Reshaping a minibinder against biotin carboxyl carrier protein

The surface this binder covers is a patch of loops and strand residues on the biotin carboxyl carrier protein of acetyl-CoA carboxylase. It offers nonpolar side chains, including proline, valine and methionine, along with polar groups and several acidic residues.

The target sequence is: MSEVDAQLPGVFYRRPSPDADPYIKPGDKVEPGQTLGLIEVMKTYNEIKAETAGVITKVLLDDGDEVEVGQPLFELDES

The starting design is a 74-residue minibinder: DDEILDYFKLLLKNAKKVIKDKNLSSEKKIEYLESILQQVVQIENNYDPDEFSEEAFETMYSLVGLIEEFIASQ

Predicted complex (target, then binder):
């Protein structure tokens, strides 16, 4: 079990726009480089990407939540 | 008003928190601090110097100096 942490402070989003589906949900299999969410910085969106393959087990935040560097965003099972 | 300054202050706050975090390895601290430095470079590249207040430049230089000093000490 590992975590995907915020690399920058900003505002977290699970989806590319308010009307879109989330990038991922608990249970989804992900690949390295796959977008998991966004951090908004000064009206610019920075993609949060998986570094390893695995299954997302939890999404720890909601759209609009403020994040700090190092804050856990997702839990991932690499098995 | 001054979004660039406000974000540089936020980056500085986060950099200080990372440096002081007893639960982070030196390697993880450097990873986060380098991410912050990359964001500073990105902001410099995406905005004209005329968009930076004097205080924004001062905060930016303090931030970069803090990070570089820490990394050099590791």
């Amino acid at each position: 079990m590992s975590e995907v942490d915020a690399q920058l402070p900003g505002v977290f989003y699970r989806r590319p726009s308010p009307d879109a589906d989330p990038y991922i949900k608990p249970g989804d299999k992900v690949e390295p480089g796959q977008t998991l969410g966004l951090i908004e910085v000064m009206k610019t969106y920075n993609e949060i990407k998986a570094e390893t393959a695995g299954v997302i087990t939890k999404v720890l935040l909601d759209d609009g939540d403020e994040v700090e560097v190092g804050q856990p965003l997702f839990e991932l099972d690499e098995s | 008003d001054d979004e660039i300054l406000d974000y540089f202050k936020l980056l500085l706050k986060n950099a200080k928190k990372v440096i002081k975090d007893k639960n982070l390895s030196s390697e993880k601290k450097i990873e986060y601090l380098e991410s912050i430095l990359q964001q500073v470079v990105q902001i410099e590249n995406n905005y004209d110097p005329d968009e930076f207040s004097e205080e924004a430049f001062e905060t930016m230089y303090s931030l970069v100096g803090l990070i570089e000093e820490f990394i050099a000490s590791q």

The binder meets the patch with two helices. The first runs past target residues M42, P9, E68 and V69, while the second lies against target Q7 and L8 and also reaches V69 and M42. Each step makes one replacement in the working design, meaning the best sequence so far. All structures and binding outcomes here are computational estimates, and none has been measured.

The first step is N14H. In helix 1, N14 rests against target P9 and V69 and hydrogen bonds to the V69 backbone. The predicted effect is strongly negative. With histidine, the binder has no reliable placement on the target, so there are no new contacts to inspect. Possibly the ring cannot make the backbone bond within the space that suits a small amide.

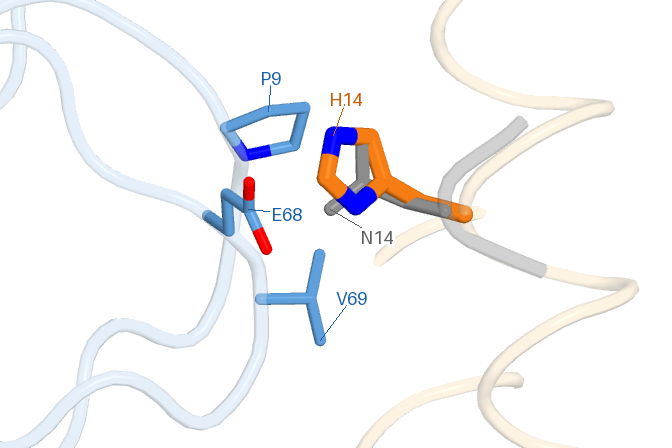
N14H, with the old side chain in gray, the new one in orange, and target P9, E68 and V69 in blue. Each close-up shows one of several predicted models, with close polar atoms joined by dashes; the text goes by what most predictions agree on, which may be fewer bonds.

I4V shortens a helix 1 side chain that only grazes target M42. Predicted affinity is essentially unchanged, and I4 stays. Valine grazes the same methionine, which suggests that the missing methyl group contributes little.

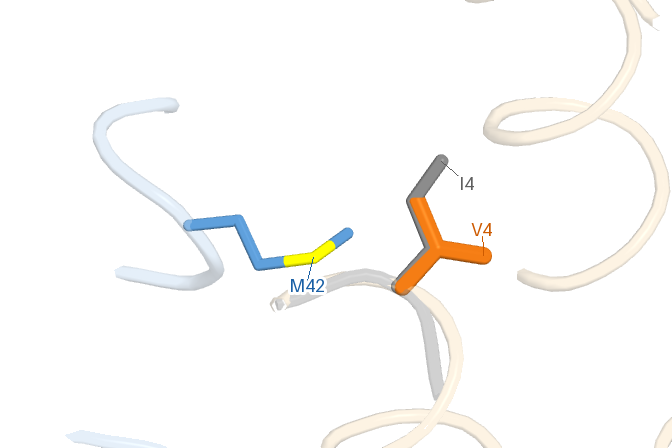
I4V beside target M42.

In the loop after helix 2, Y47L replaces a tyrosine that leans on target M42. The calculation has no real preference, so the working design keeps Y47. Leucine makes no lasting contact with the target, implying that the tyrosine's contact is dispensable in this design.

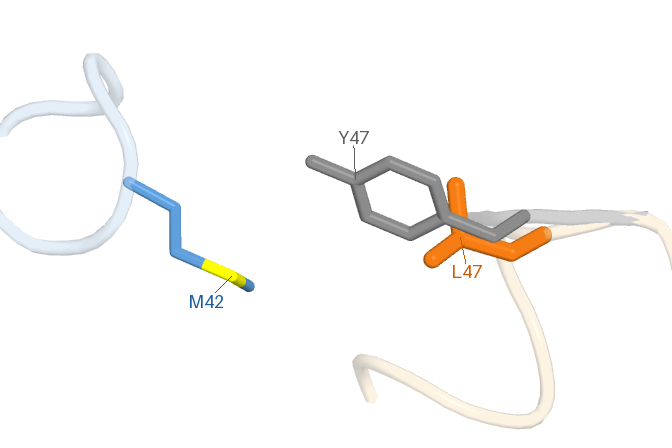
Y47L with target M42.

Next comes L10N, at a helix 1 leucine that sits against target P9. This replacement is expected to reduce affinity and is dropped. Asparagine only brushes the proline. Although close to leucine in size, its polar amide is probably a poorer partner for the nonpolar ring.

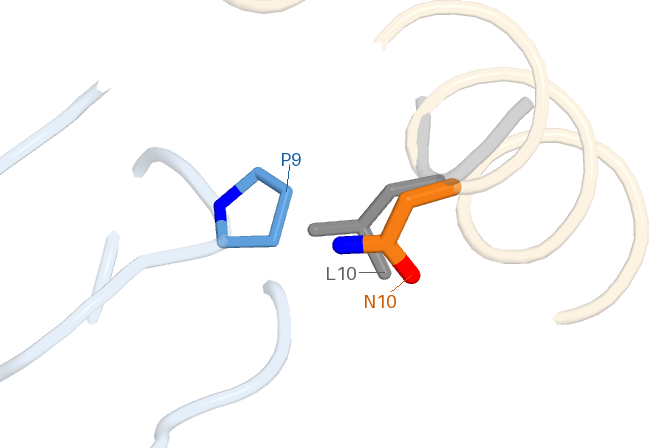
L10N near target P9.

V18K puts lysine farther along helix 1, where valine meets target V69. It is strongly disfavored by the calculation, and no dependable bound arrangement emerges. A likely reason is that a long, charged side chain disrupts a compact hydrophobic contact between two valines.

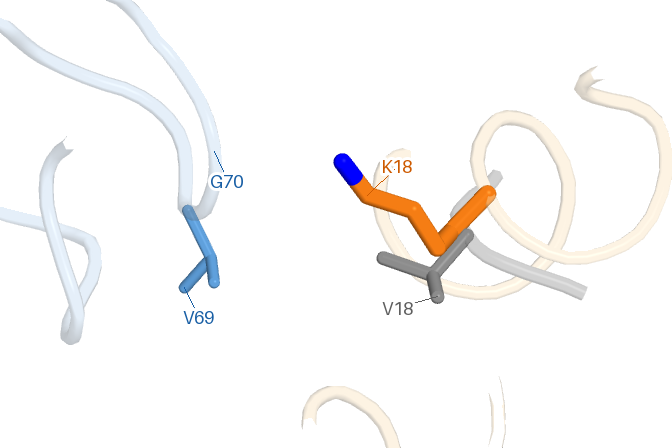
V18K with target V69 and G70.

On helix 2, Q39A trims a glutamine that lies against target L8. The predicted effect is positive, and A39 enters the working design. Alanine still touches L8, while binder S35 shifts its hydrogen bond from the backbone of target Q7 to the side chain. A methyl group may supply the useful packing without having to accommodate a flexible polar group, and alanine also suits a helix.

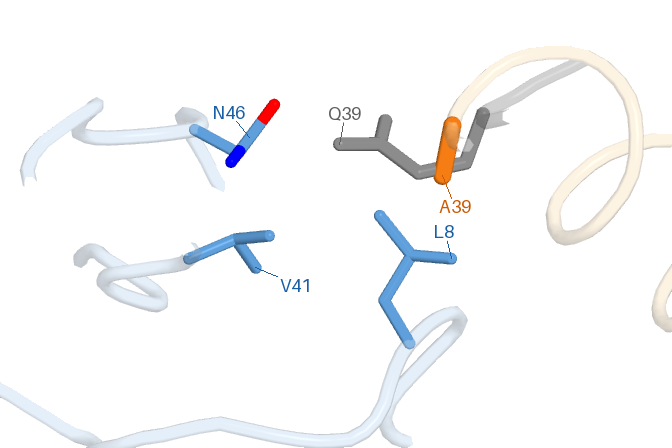
Q39A with target L8, V41 and N46.

Y7L changes a helix 1 tyrosine that contacts target P9, V41 and M42 and hydrogen bonds to the P9 backbone. Affinity is expected to fall sharply, so Y7 remains. Leucine keeps V41 and M42 but loses both the packing and the bond at P9. Hydrophobic contact with the other two residues is apparently not enough.

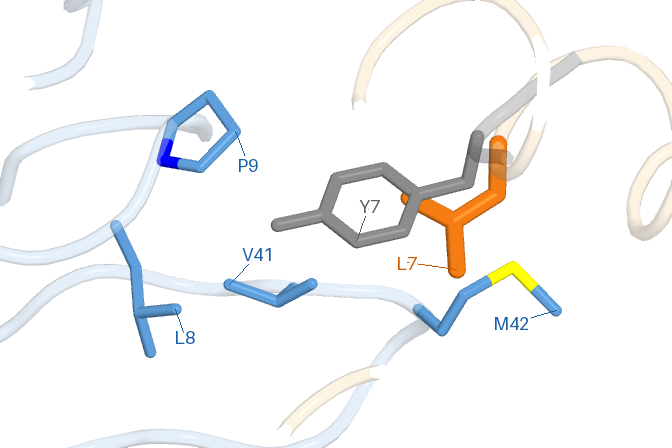
Y7L among target L8, P9, V41 and M42.

N46K lengthens the binder's N46, a helix 2 residue just within reach of target T44. The predicted effect is neutral, and the replacement is not kept. Lysine does form hydrogen bonds to target T44 and the M42 backbone. Their benefit may be offset by the cost of displacing water and restraining a flexible chain.

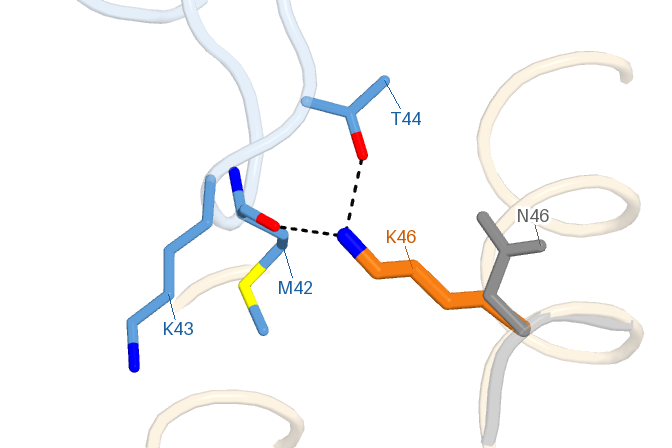
Binder N46K beside target M42, K43 and T44.

With Y32E, glutamate takes the place of a helix 2 tyrosine that hydrogen bonds to target D5 and covers Q7, V69 and G70. The calculation disfavors it heavily. The complex can no longer be modelled with confidence. Plausibly the loss of a broad ring is compounded by putting a negative charge near the acidic D5.

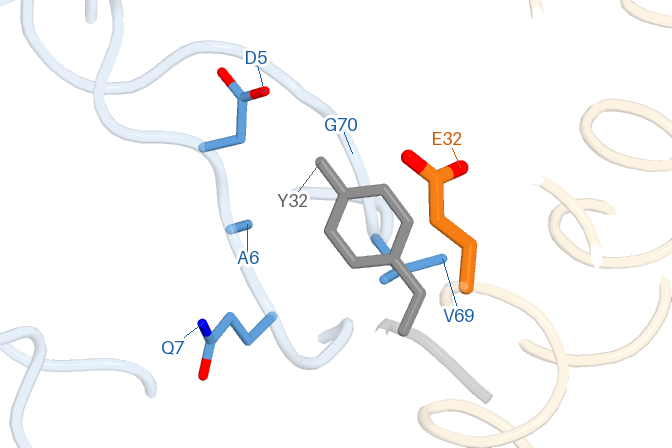
Y32E with target D5, A6, Q7, V69 and G70.

Y7W returns to the tyrosine that spans target P9, V41 and M42 and bonds to the P9 backbone. The predicted effect is negative, and tyrosine stays. Tryptophan lies against target G10, V41 and M42 but loses P9. Elsewhere, binder Q42 gains a hydrogen bond to target N46, binder S35 trades its Q7 bond for contact with target L8, and binder A39 leaves L8. Both replacements of Y7 give up the proline, pointing to that interaction as tyrosine's advantage.

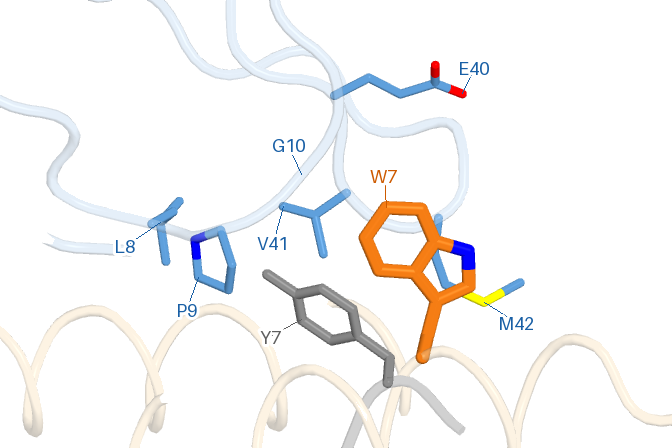
Y7W among target L8, P9, G10, E40, V41 and M42.

N46S shrinks the binder asparagine that lightly touches target T44. Expected affinity hardly moves, leaving the working design as it is. Serine has no persistent target contact. Since asparagine, lysine and serine fare alike, this position seems to carry little of the interface.

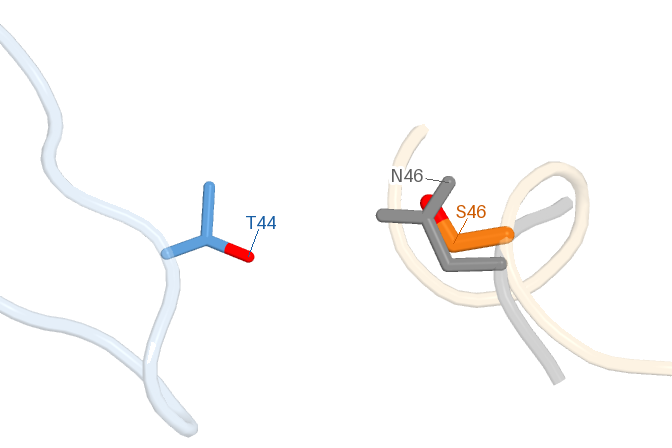
Binder N46S near target T44.

Back in helix 1, L11K replaces another leucine in contact with target P9. A large reduction in affinity is predicted, and the binder finds no convincing position on the target. The charge may be the difficulty, since an amino group is costly to shield from water beside a nonpolar surface.

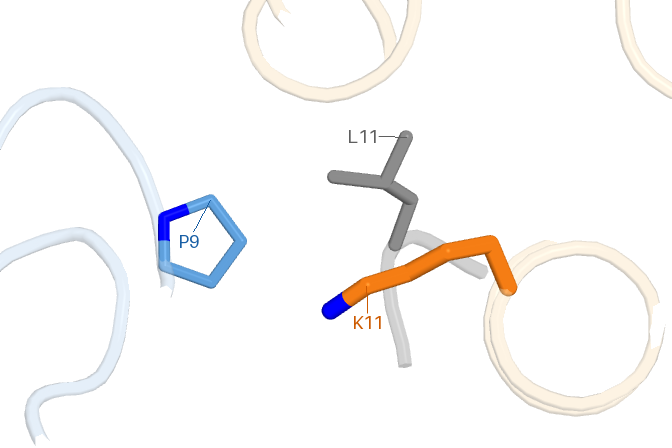
L11K beside target P9.

S35L enlarges a helix 2 serine that nestles against target Q7 and hydrogen bonds to it. The predicted effect is strongly negative. Leucine only skims target Q7 and L8. Binder N14 stops packing against target V69, and binder E31 loses its Q7 bond and moves away from target E51. Changes on both helices suggest that the added bulk pushes the binder out of position.

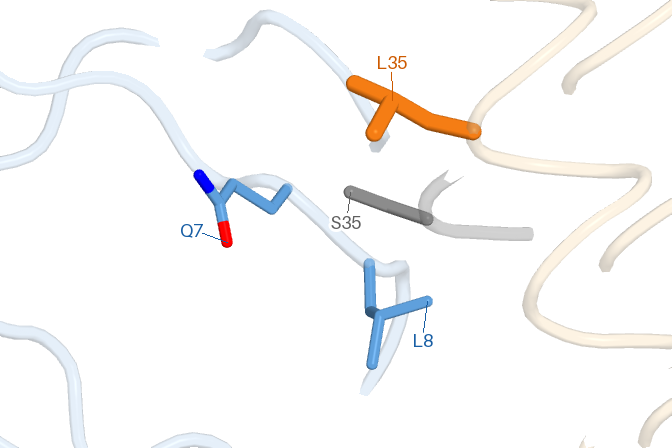
S35L with target Q7 and L8.

L10G removes the side chain that L10 sets against target P9. This step is strongly disfavored by the calculation. Glycine makes no stable contact, binder K13 loses a salt bridge to target E68, and binder N14 no longer packs against target P9 or V69. Binder N14, S35 and A39 pick up contacts with target E68, V69 and P9, respectively, without making up the loss. Glycine probably both uncovers the proline and loosens the helix.

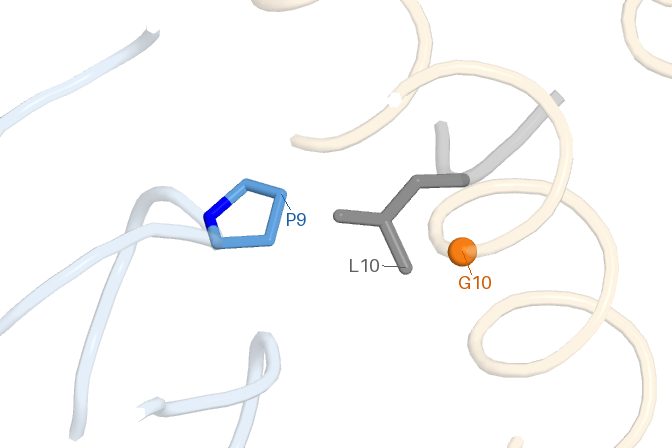
L10G near target P9.

In helix 2, E31S replaces a glutamate that hydrogen bonds to target Q7 and sits near the like charge of target E51. No appreciable change in affinity is expected, and E31 is retained. Serine keeps the Q7 bond and removes the pairing of negative charges, so that repulsion seems to cost little.

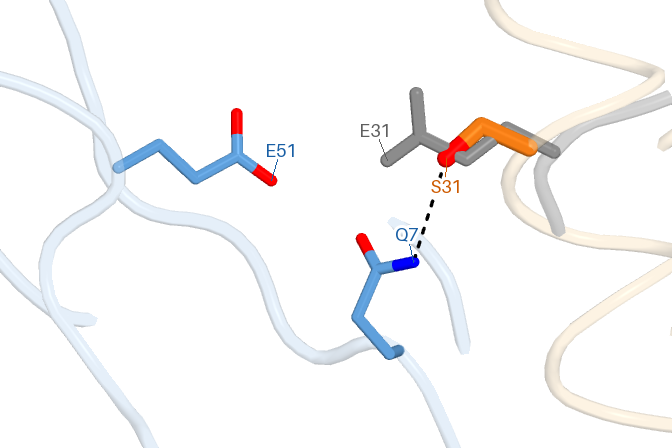
E31S with target Q7 and E51.

I36P introduces proline into helix 2 where isoleucine presses on target V69. It is expected to reduce affinity greatly. Proline contacts target L8 instead, as does binder S35, and binder Y47 reaches target K43. Meanwhile binder K13 loses its salt bridge, and N14 loses its packing with target P9 and its bond to the V69 backbone. Proline lacks the backbone NH that a helix uses for hydrogen bonding, so a distortion may be spreading across the interface.

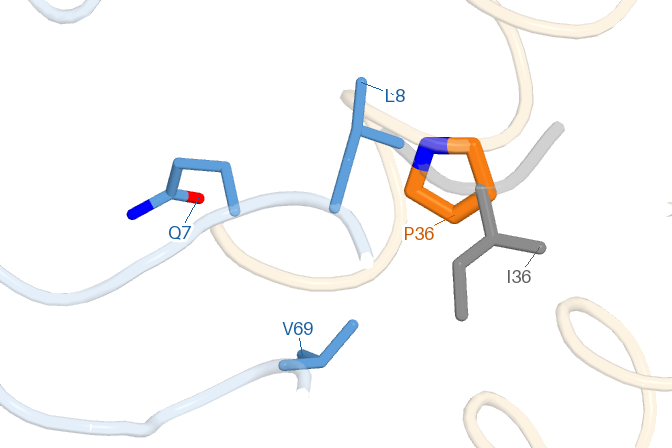
I36P with target Q7, L8 and V69.

L10F puts an aromatic ring in place of the leucine resting on target P9. The calculation disfavors it by a wide margin. Phenylalanine touches target P9 and E68, and binder N14, S35 and Q42 gain contacts of their own. However, binder Y7 and N14 both lose their packing against P9, and K13 loses its salt bridge to target E68. The ring may crowd its neighbors off the target. Taken with asparagine and glycine, this suggests a position suited to a medium-sized hydrophobic side chain.

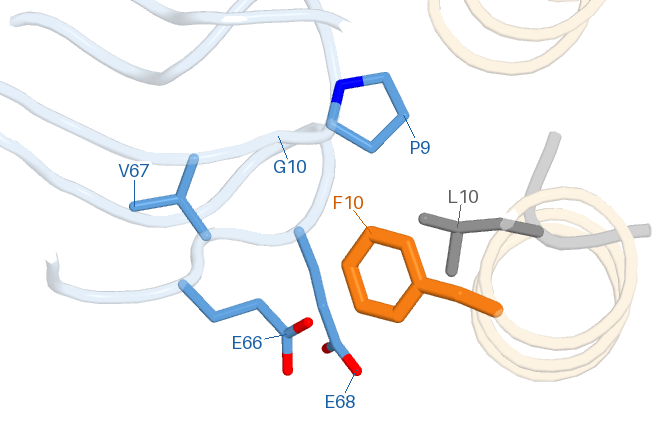
L10F with target P9, G10, E66, V67 and E68.

L11A cuts back the adjacent leucine, which also lies against target P9. The replacement is expected to enhance affinity and joins the working design. Alanine scarcely reaches P9, while binder N14 gains contact with target E68 and binder S35 takes over from A39 against target L8. These contacts do not clearly explain the gain. A small, uncharged side chain may let the helices settle more comfortably, which would also fit the result for lysine.

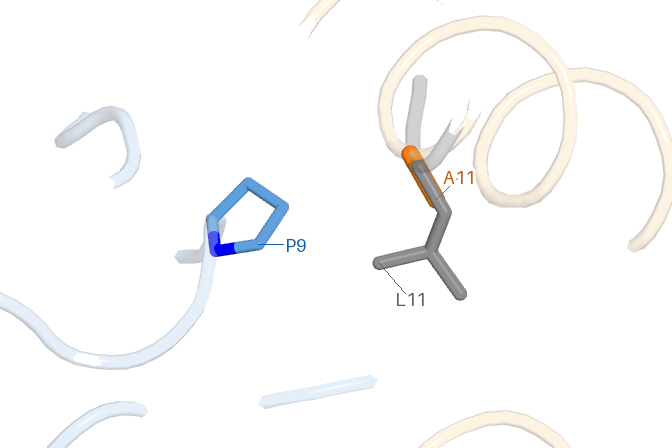
L11A beside target P9.

The best design overall carries Q39A and L11A, and the calculation favors it strongly over the start.

Its sequence is: DDEILDYFKLALKNAKKVIKDKNLSSEKKIEYLESILQAVVQIENNYDPDEFSEEAFETMYSLVGLIEEFIASQ

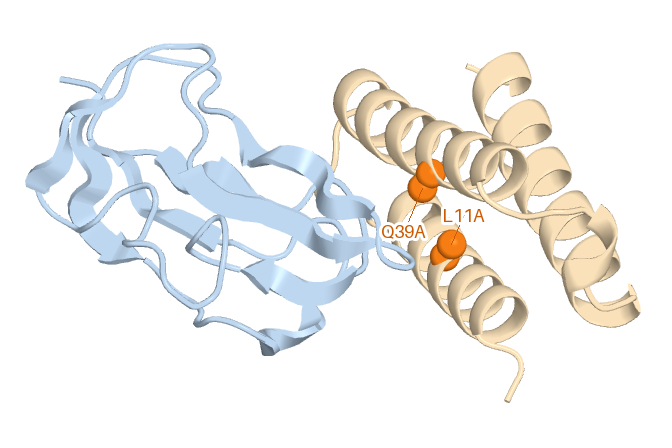
The final complex, with the target in pale blue, the binder in pale orange, and the side chains from L11A and Q39A as orange spheres.

The final interface is confidently modelled, and the predictions favor a binder that fits closely around target P9 and V69. On helix 1, that means tyrosine at position 7 and asparagine at 14, each combining packing with a hydrogen bond to the target backbone, along with leucine at 10 and a compact hydrophobic residue at 18. Binder K13 and K17 form salt bridges with target E68, though neither is tested by replacement. On helix 2, the preferred residues are an aromatic tyrosine at 32, a small polar serine at 35 and a hydrophobic isoleucine at 36. At positions 11 and 39, alanine is favored over the larger starting residues.

Binder positions 4, 31, 46 and 47 appear tolerant of the replacements tried, and extra hydrogen bonds from position 46 bring no predicted gain. The predictions argue against charges at 11, 18 and 32, added bulk at 7, 10, 14 and 35, a polar residue at 10, and glycine or proline within the contacting helices. They favor preserving the fit around target P9 and V69 over adding contacts elsewhere.